# Reading mutations in a nanobody against PqqD

The target is coenzyme PQQ synthesis protein D (PqqD) from Actinomycetes.

Target sequence: MPVRPVPGVKVTVSQNGRLQLFSTLTEKRFECNGVGTAIWIALRQHDGKTGAAATMLADLWRTDPDNTLADIEMWVDELTDAGLLHTES

Starting nanobody, numbered sequentially rather than by an antibody scheme: QLQLQESGPGLVKPSETLSLTCTVSGGSISSLIYYWGWIRQPPGKGLEWIGHIDLPGDTIYNPSLENRVTISVDTSKNQFSLKLSSVTAADTAVYYCAREFDLDDRTSHRGQGTLVTVSS

Backbone model:
Amino acid sequence: MPVRPVPGVKVTVSQNGRLQLFSTLTEKRFECNGVGTAIWIALRQHDGKTGAAATMLADLWRTDPDNTLADIEMWVDELTDAGLLHTES
Amino acid sequence: QLQLQESGPGLVKPSETLSLTCTVSGGSISSLIYYWGWIRQPPGKGLEWIGHIDLPGDTIYNPSLENRVTISVDTSKNQFSLKLSSVTAADTAVYYCAREFDLDDRTSHRGQGTLVTVSS
């Protein structure tokens, strides 16, 4: 079940390398920190699949895969609650 | 349920260091997606953001305070702390700790606050 931007959300990367998401519909804006930016990149590389993104990032960060998945899921939940992301069925 | 609780002395003498601890329960300070921050409200004034730290240890401080502020984290105790050096009466305030998710989310998950009075 892939995670995608809600239609009308623009995704940009600023000069400092941080991801910004902006909803043209709601005018809500979110700027990711470095961890959030890495989560987004991993999701894009793995078709929005949180499990695959978590495996990649846990290996890269040398962290526990279950804790890494929990962090990714909380990040997705925060952005979903803000109306910026959704999970496709 | 996430809870944050401030602790530390309520009275600090001028020129000394104000030291507070925030204990996190109902969640882990080891999470990588949040910042852990401190905010204060002087009597009769608005909220003033002091600064925050992430788990790797990167800090951002309010420029007006940065020369006197240290924020640190102790993952083994699920705690983070504030030290504010060389205090004066102007540092009298209610101090709050908070979990921040980047997007101006500096106050949505904060503690009840603790009054610190700077007085001789």

All structures and outcomes here are computed predictions, with no experimental check.

## Phe101→Asn

Which is predicted to bind more strongly, the starting nanobody or its Phe101→Asn variant? The starting nanobody, by far, so it remains the parent sequence. Phe101, in CDR3, rests against the target's Phe30, Trp75, Glu78 and Leu79. With asparagine, the binder cannot be placed reliably, probably because a small polar amide is a poor substitute for a ring on this largely hydrophobic patch.

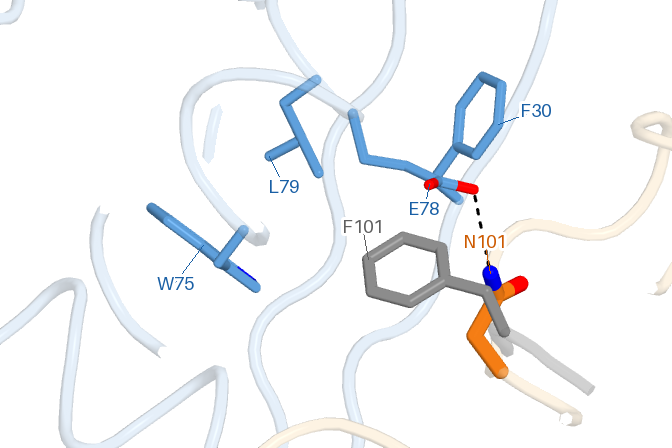
Phe101→Asn, with the old side chain in gray, the new one in orange, and target residues Phe30, Trp75, Glu78 and Leu79 in blue. Only one of the repeated predictions is pictured each time, with dashes for its possible hydrogen bonds; the description keeps to bonds found in a majority of the models.

## Asp54→Phe

Does Asp54→Phe sacrifice binding strength? No, predicted strength improves, and this candidate becomes the parent sequence. Asp54, in CDR2, has no consistent partner, whereas phenylalanine reaches the target's Asn33 and Val35, plausibly burying more surface. Other contacts rearrange too, with binder Pro56 replacing Leu32 against target Val35, so the ring's own packing may be only part of the benefit.

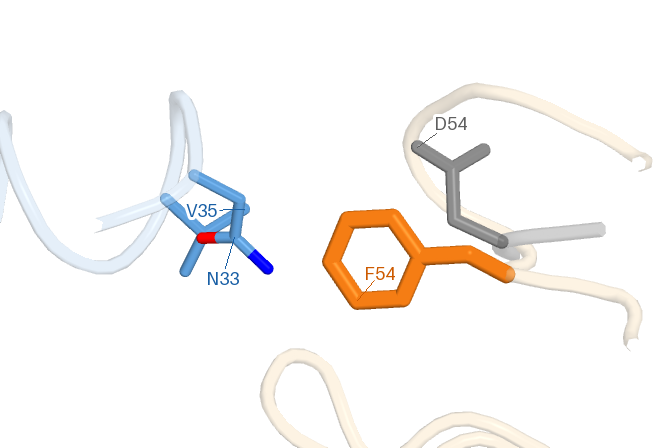
Asp54→Phe beside target Asn33 and Val35.

## Thr107→Ile

Is Thr107→Ile affinity-enhancing, affinity-reducing or neutral? It is predicted to reduce affinity and is dropped. Neither side chain at this CDR3 position holds a target contact, so the effect appears indirect. Binder Asp102 gains hydrogen bonds to target Asn33, while the binder's Phe54, Pro56 and Phe101 each lose a packing contact.

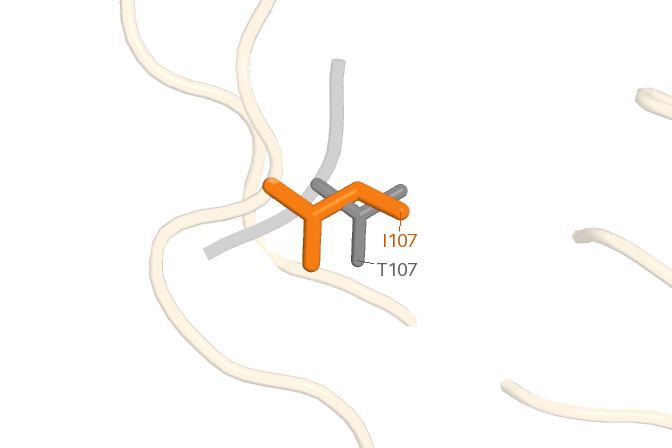
Thr107→Ile, with no target residue near enough to draw.

## Leu32→Ile, Leu103→Phe and Asp104→Ser

How does a candidate with Leu32→Ile, Leu103→Phe and Asp104→Ser rank against the parent sequence? Their predicted binding is about equal, and the parent stays. In CDR1, Ile32 preserves leucine's contacts and adds packing against target Val35 and Asp71. In CDR3, position 103 lets go of target Phe30 and Ala82, and position 104 loses only glancing contacts. The gains and losses may cancel.

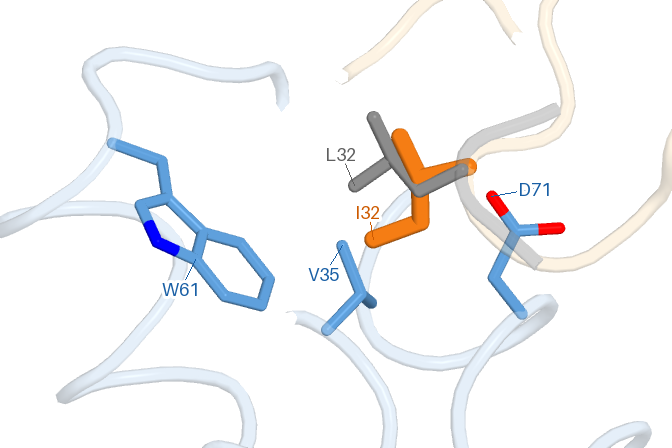
Leu32→Ile with target Val35, Trp61 and Asp71.

## Leu55→Phe, Ile60→Asp and Thr107→Ile

Do Leu55→Phe, Ile60→Asp and Thr107→Ile cost binding strength? No, computed strength rises, and all three are carried forward. Two previously idle CDR2 positions engage: Phe55 lies against target Val35, Trp61 and Thr63, and Asp60 forms a salt bridge with target Arg18. The pose shifts, and binder Ser31 and Tyr34 give up hydrogen bonds to target Asp71 and Glu78, respectively.

Ile107 still has no partner and was unfavorable alone, so the CDR2 mutations are the likelier contributors, though neither is tested separately.

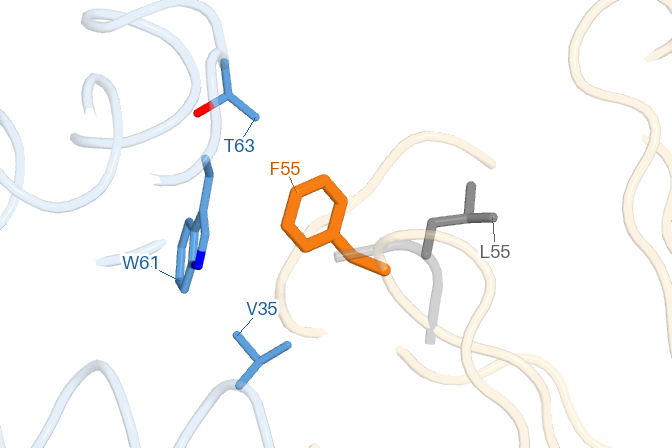
Leu55→Phe with target Val35, Trp61 and Thr63, the old binder overlaid on the new pose.

## Pro56→Phe

Does Pro56→Phe count as enhancing, reducing or neutral for affinity? Enhancing, by prediction, and it joins the parent sequence. In the shifted pose, this CDR2 proline makes no lasting contact, and phenylalanine only grazes target Trp61 and Thr63. Binder Phe55 loses those same two partners, while Phe54 gains target Val35. These contacts do not clearly explain the improvement.

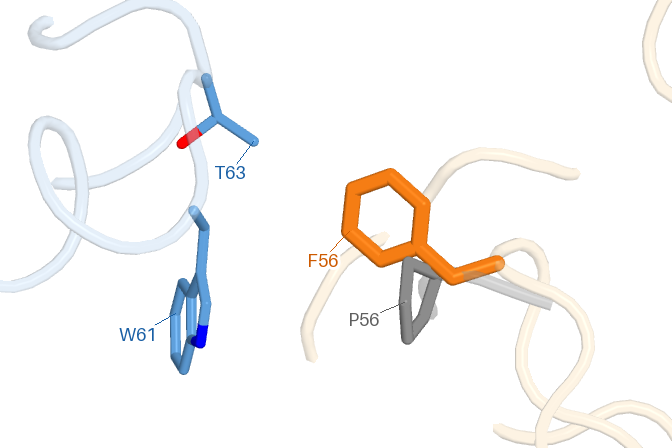
Pro56→Phe near target Trp61 and Thr63.

## Leu32→Ser

Which should bind more strongly, the Leu32→Ser candidate or the parent sequence? The parent, by a wide predicted margin. Leu32 fits against target Trp61, Thr68 and Asp71. Serine keeps the backbone hydrogen bond to Asp71 and even adds one from its side chain, but it no longer reaches Thr68. The extra polar bond apparently cannot repay the loss of nonpolar bulk, which isoleucine preserved earlier.

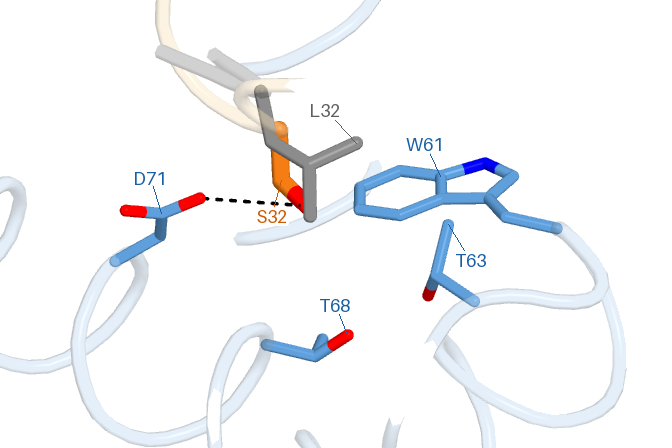
Leu32→Ser among target Trp61, Thr63, Thr68 and Asp71.

## Arg106→Gly

Does Arg106→Gly sacrifice binding strength? Yes, predicted strength falls sharply, so arginine stays. This CDR3 residue forms a salt bridge with target Glu78, and the glycine candidate has no dependable pose. Glycine removes the positive charge and makes the backbone more flexible, and either change could unsettle the loop.

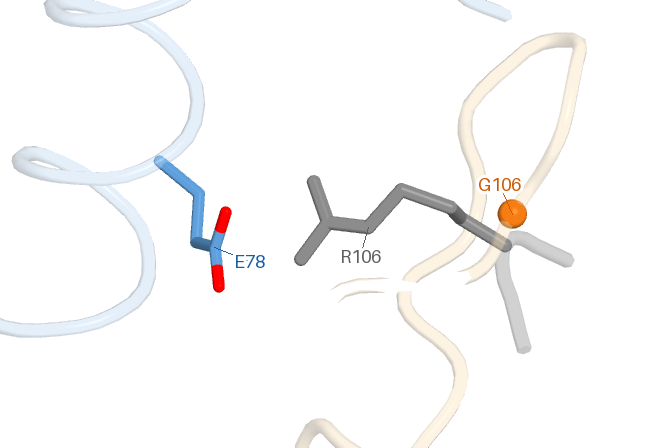
Arg106→Gly opposite target Glu78.

## Tyr35→Lys, Asp104→Trp and Arg106→Gln

Is the combination of Tyr35→Lys, Asp104→Trp and Arg106→Gln enhancing, reducing or neutral? It greatly reduces modelled affinity and is set aside. In the parent sequence, Tyr35 hydrogen-bonds to the backbone of target Gly34 and Val35, Asp104 bonds to the backbone of target Glu31, and Arg106 pairs with target Glu78. The candidate yields no trustworthy complex. Losing the arginine's charge would fit the previous result, but any of the three mutations could contribute.

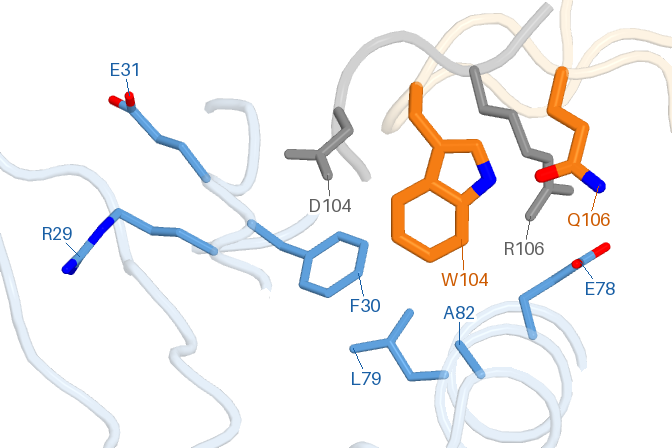
Asp104→Trp and Arg106→Gln with target Arg29, Phe30, Glu31, Glu78, Leu79 and Ala82.

## Tyr35→Asn and Asp102→Leu

Which ranks higher, the parent sequence or a candidate with Tyr35→Asn and Asp102→Leu? The parent is predicted to bind far more strongly and is retained. Its Asp102, in CDR3, hydrogen-bonds to target Trp75 and to the backbone of target Asn33 and Gly36. Leucine's side chain can make none of these bonds, and asparagine at 35 lacks tyrosine's reach. No reliable pose emerges, and the two effects cannot be separated.

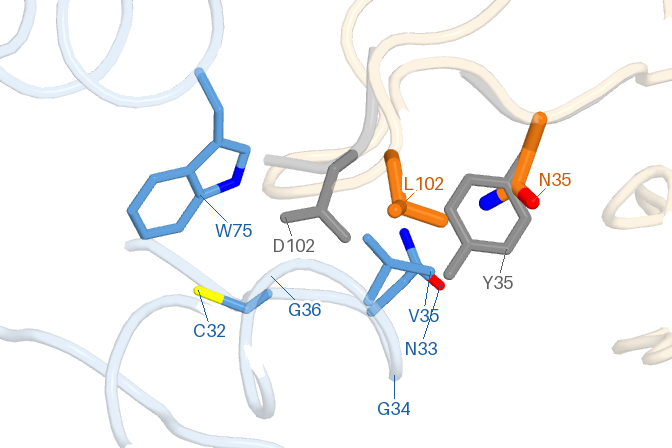
Asp102→Leu and Tyr35→Asn, overlaid on the parent's pose, with target Cys32 through Gly36 and Trp75.

## Asp60→Ile, Leu103→Phe and Asp104→Ser

Is binding strength given up with Asp60→Ile, Leu103→Phe and Asp104→Ser? Yes, the computed loss is large, and the parent sequence stands. Isoleucine cannot keep the salt bridge to target Arg18, and the candidate finds no convincing placement.

The two CDR3 mutations were tolerated alongside Leu32→Ile, but that was before the pose shifted. Leu103 now nestles among target Phe30, Cys32, Leu79 and Leu84, and Asp104 bonds to the target strand at Glu31, so the same substitutions may now cost more.

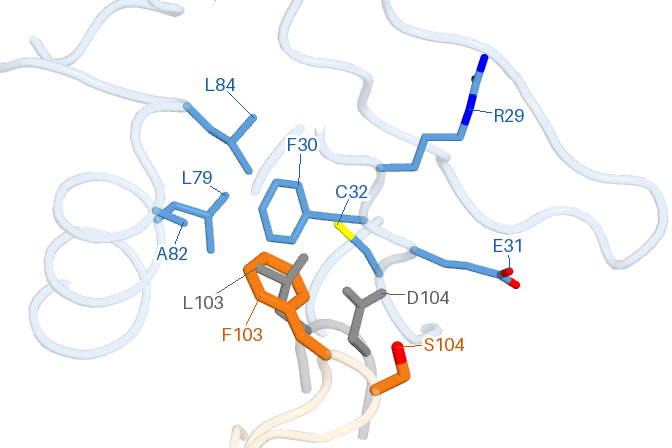
Leu103→Phe and Asp104→Ser with target Arg29 through Cys32, Leu79, Ala82 and Leu84.

## Leu32→Ser, Phe54→Trp and Phe101→Leu

Taken together, do Leu32→Ser, Phe54→Trp and Phe101→Leu raise affinity, lower it or leave it alone? They lower predicted affinity steeply, and none is kept. Trp54 holds target Val35 and adds Trp61, but Ser32 loses packing against target Thr68 and Asp71. Leu101 retains target Glu78 while losing Trp75 and Leu79. Since Ser32 is very damaging alone, the part played by the other two is uncertain.

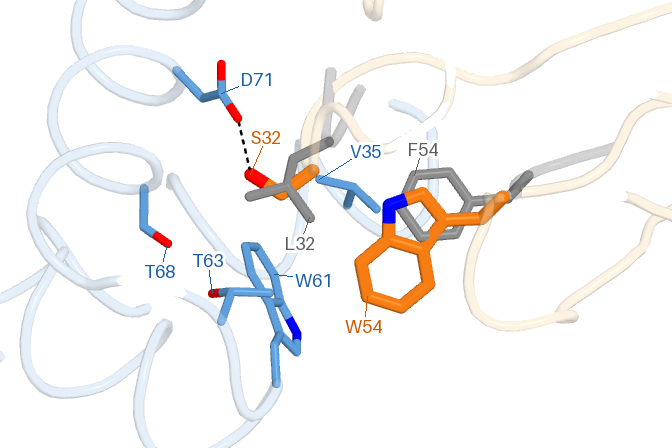
Leu32→Ser and Phe54→Trp with target Val35, Trp61, Thr63, Thr68 and Asp71.

## Ser31→Lys, Tyr35→Phe and Phe54→Tyr

Which is the stronger binder, the parent sequence or a candidate with Ser31→Lys, Tyr35→Phe and Phe54→Tyr? The candidate is predicted to be stronger and becomes the parent. Ser31, in CDR1, only brushes target Asp71, whereas the longer, positively charged lysine forms a salt bridge with it. Phe35 sits against target Asn33 and Val35 but lacks the hydroxyl for bonding to the target backbone, and Tyr54 hardly reaches Val35. The salt bridge is a plausible source of the gain, though this comparison does not isolate it.

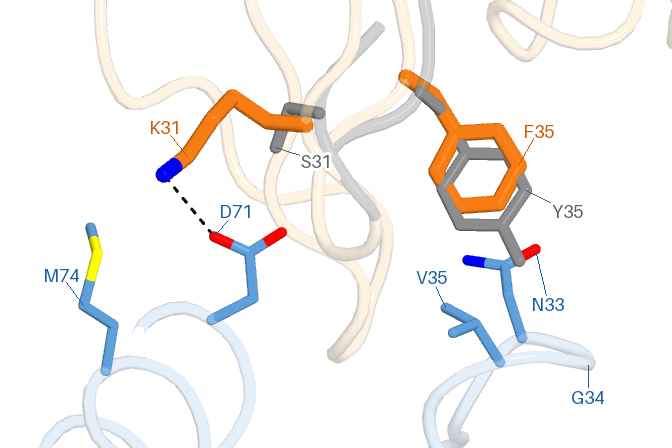
Tyr35→Phe and Ser31→Lys with target Asn33, Gly34, Val35, Asp71 and Met74.

## Phe35→Tyr and Tyr54→Asp

Do Phe35→Tyr and Tyr54→Asp sacrifice binding strength? No, modelled strength improves, and both are adopted. Tyr35 keeps the ring's packing and recovers a hydrogen bond to the backbone of target Val35. Asp54 has no stable partner, but binder Phe55 and Phe56 now meet target Thr63 and Trp61, respectively, which may make a ring at 54 unnecessary.

The last two steps leave Ser31→Lys as their only net change, which supports a benefit from the lysine.

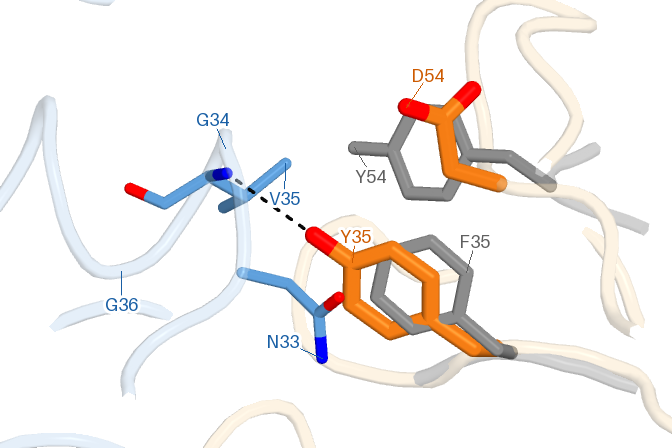
Phe35→Tyr and Tyr54→Asp with target Asn33, Gly34, Val35 and Gly36.

## Ile33→Val and Asp102→Ser

Are Ile33→Val and Asp102→Ser together enhancing, reducing or neutral? They strongly reduce predicted affinity and are discarded. The shorter Val33, in CDR1, keeps target Asp71 and Trp75 but loses Met74. Ser102 still bonds to target Trp75 and, through its backbone, to Asn33, but lacks aspartate's side-chain bonds to the backbone of Asn33 and Gly36. Binder Asp60 also parts from target Arg18, suggesting that small trims can loosen distant contacts.

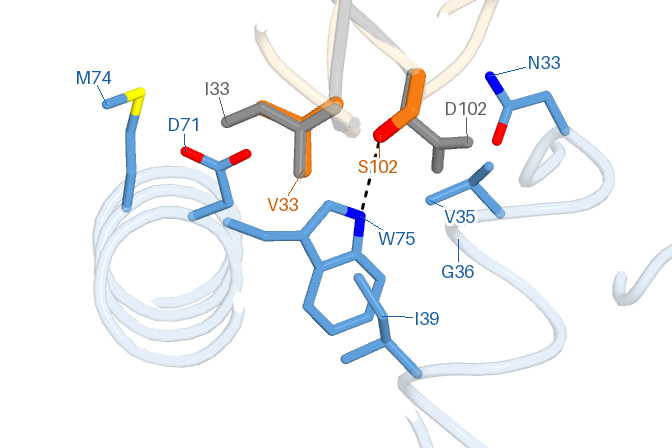
Asp102→Ser and Ile33→Val with target residues including Asn33, Gly36, Asp71, Met74 and Trp75.

## Leu103→Lys

Which should hold the target more tightly, the Leu103→Lys candidate or the parent sequence? The parent is computed to be far stronger and stays. Leucine's contacts with target Phe30, Cys32, Leu79 and Leu84 all vanish, and lysine merely skims target Glu31. Burying a charge among nonpolar residues is costly, which probably keeps lysine out of this patch.

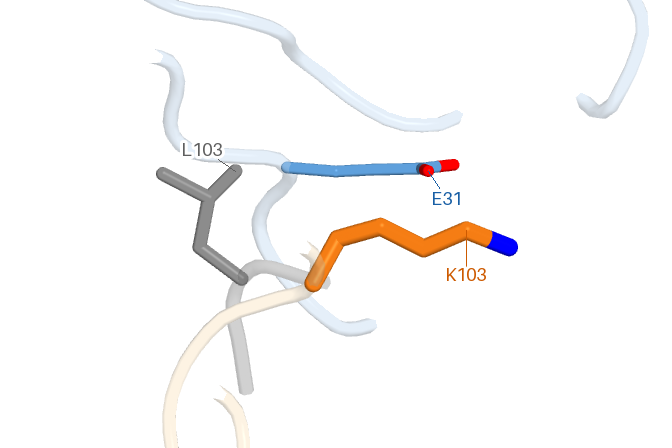
Leu103→Lys with target Glu31, the old binder overlaid on the new pose.

## What the predictions favor against PqqD

The best design overall comes from the Phe35→Tyr and Tyr54→Asp step: QLQLQESGPGLVKPSETLSLTCTVSGGSISKLIYYWGWIRQPPGKGLEWIGHIDFFGDTDYNPSLENRVTISVDTSKNQFSLKLSSVTAADTAVYYCAREFDLDDRISHRGQGTLVTVSS

It differs from the start by Ser31→Lys, Leu55→Phe, Pro56→Phe, Ile60→Asp and Thr107→Ile. It is predicted to bind far more strongly, with a confidently modelled interface.

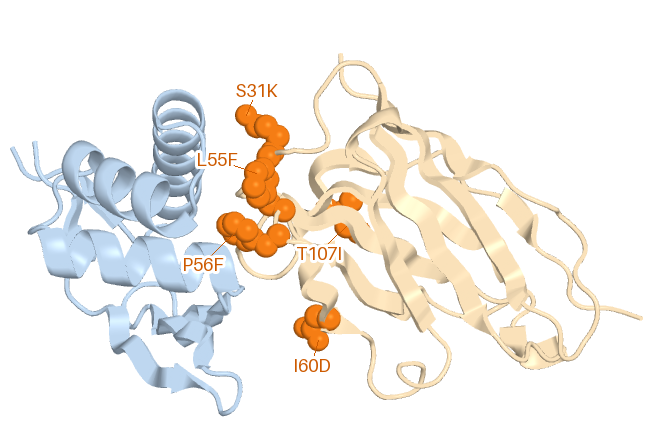
The whole final complex, with the target pale blue, the binder pale orange, and side chains that differ from the start as orange spheres.

The predictions favor a CDR3 that combines hydrophobic packing with precise hydrogen bonds. Binder Phe101 and Leu103 cover the target's nonpolar surface around Phe30, Trp75, Leu79 and Leu84, while binder Asp102 and Asp104, helped by Tyr35 in CDR1, bond to the target backbone between Glu31 and Gly36.

Elsewhere, they favor sizeable aliphatic side chains at binder positions 32 and 33, against target Trp61 and the helix bearing Asp71 and Met74, and aromatic rings at 55 and 56. A ring at 54 helps early but appears dispensable later. Complementary charges complete the interface, with binder Lys31, Asp60 and Arg106 facing target Asp71, Arg18 and Glu78, respectively.

The clearest things to avoid in the binder are small polar residues at 32 or 101, lysine at 103 and glycine at 106. Replacing Asp102 also looks risky, though that evidence comes only from combined mutations.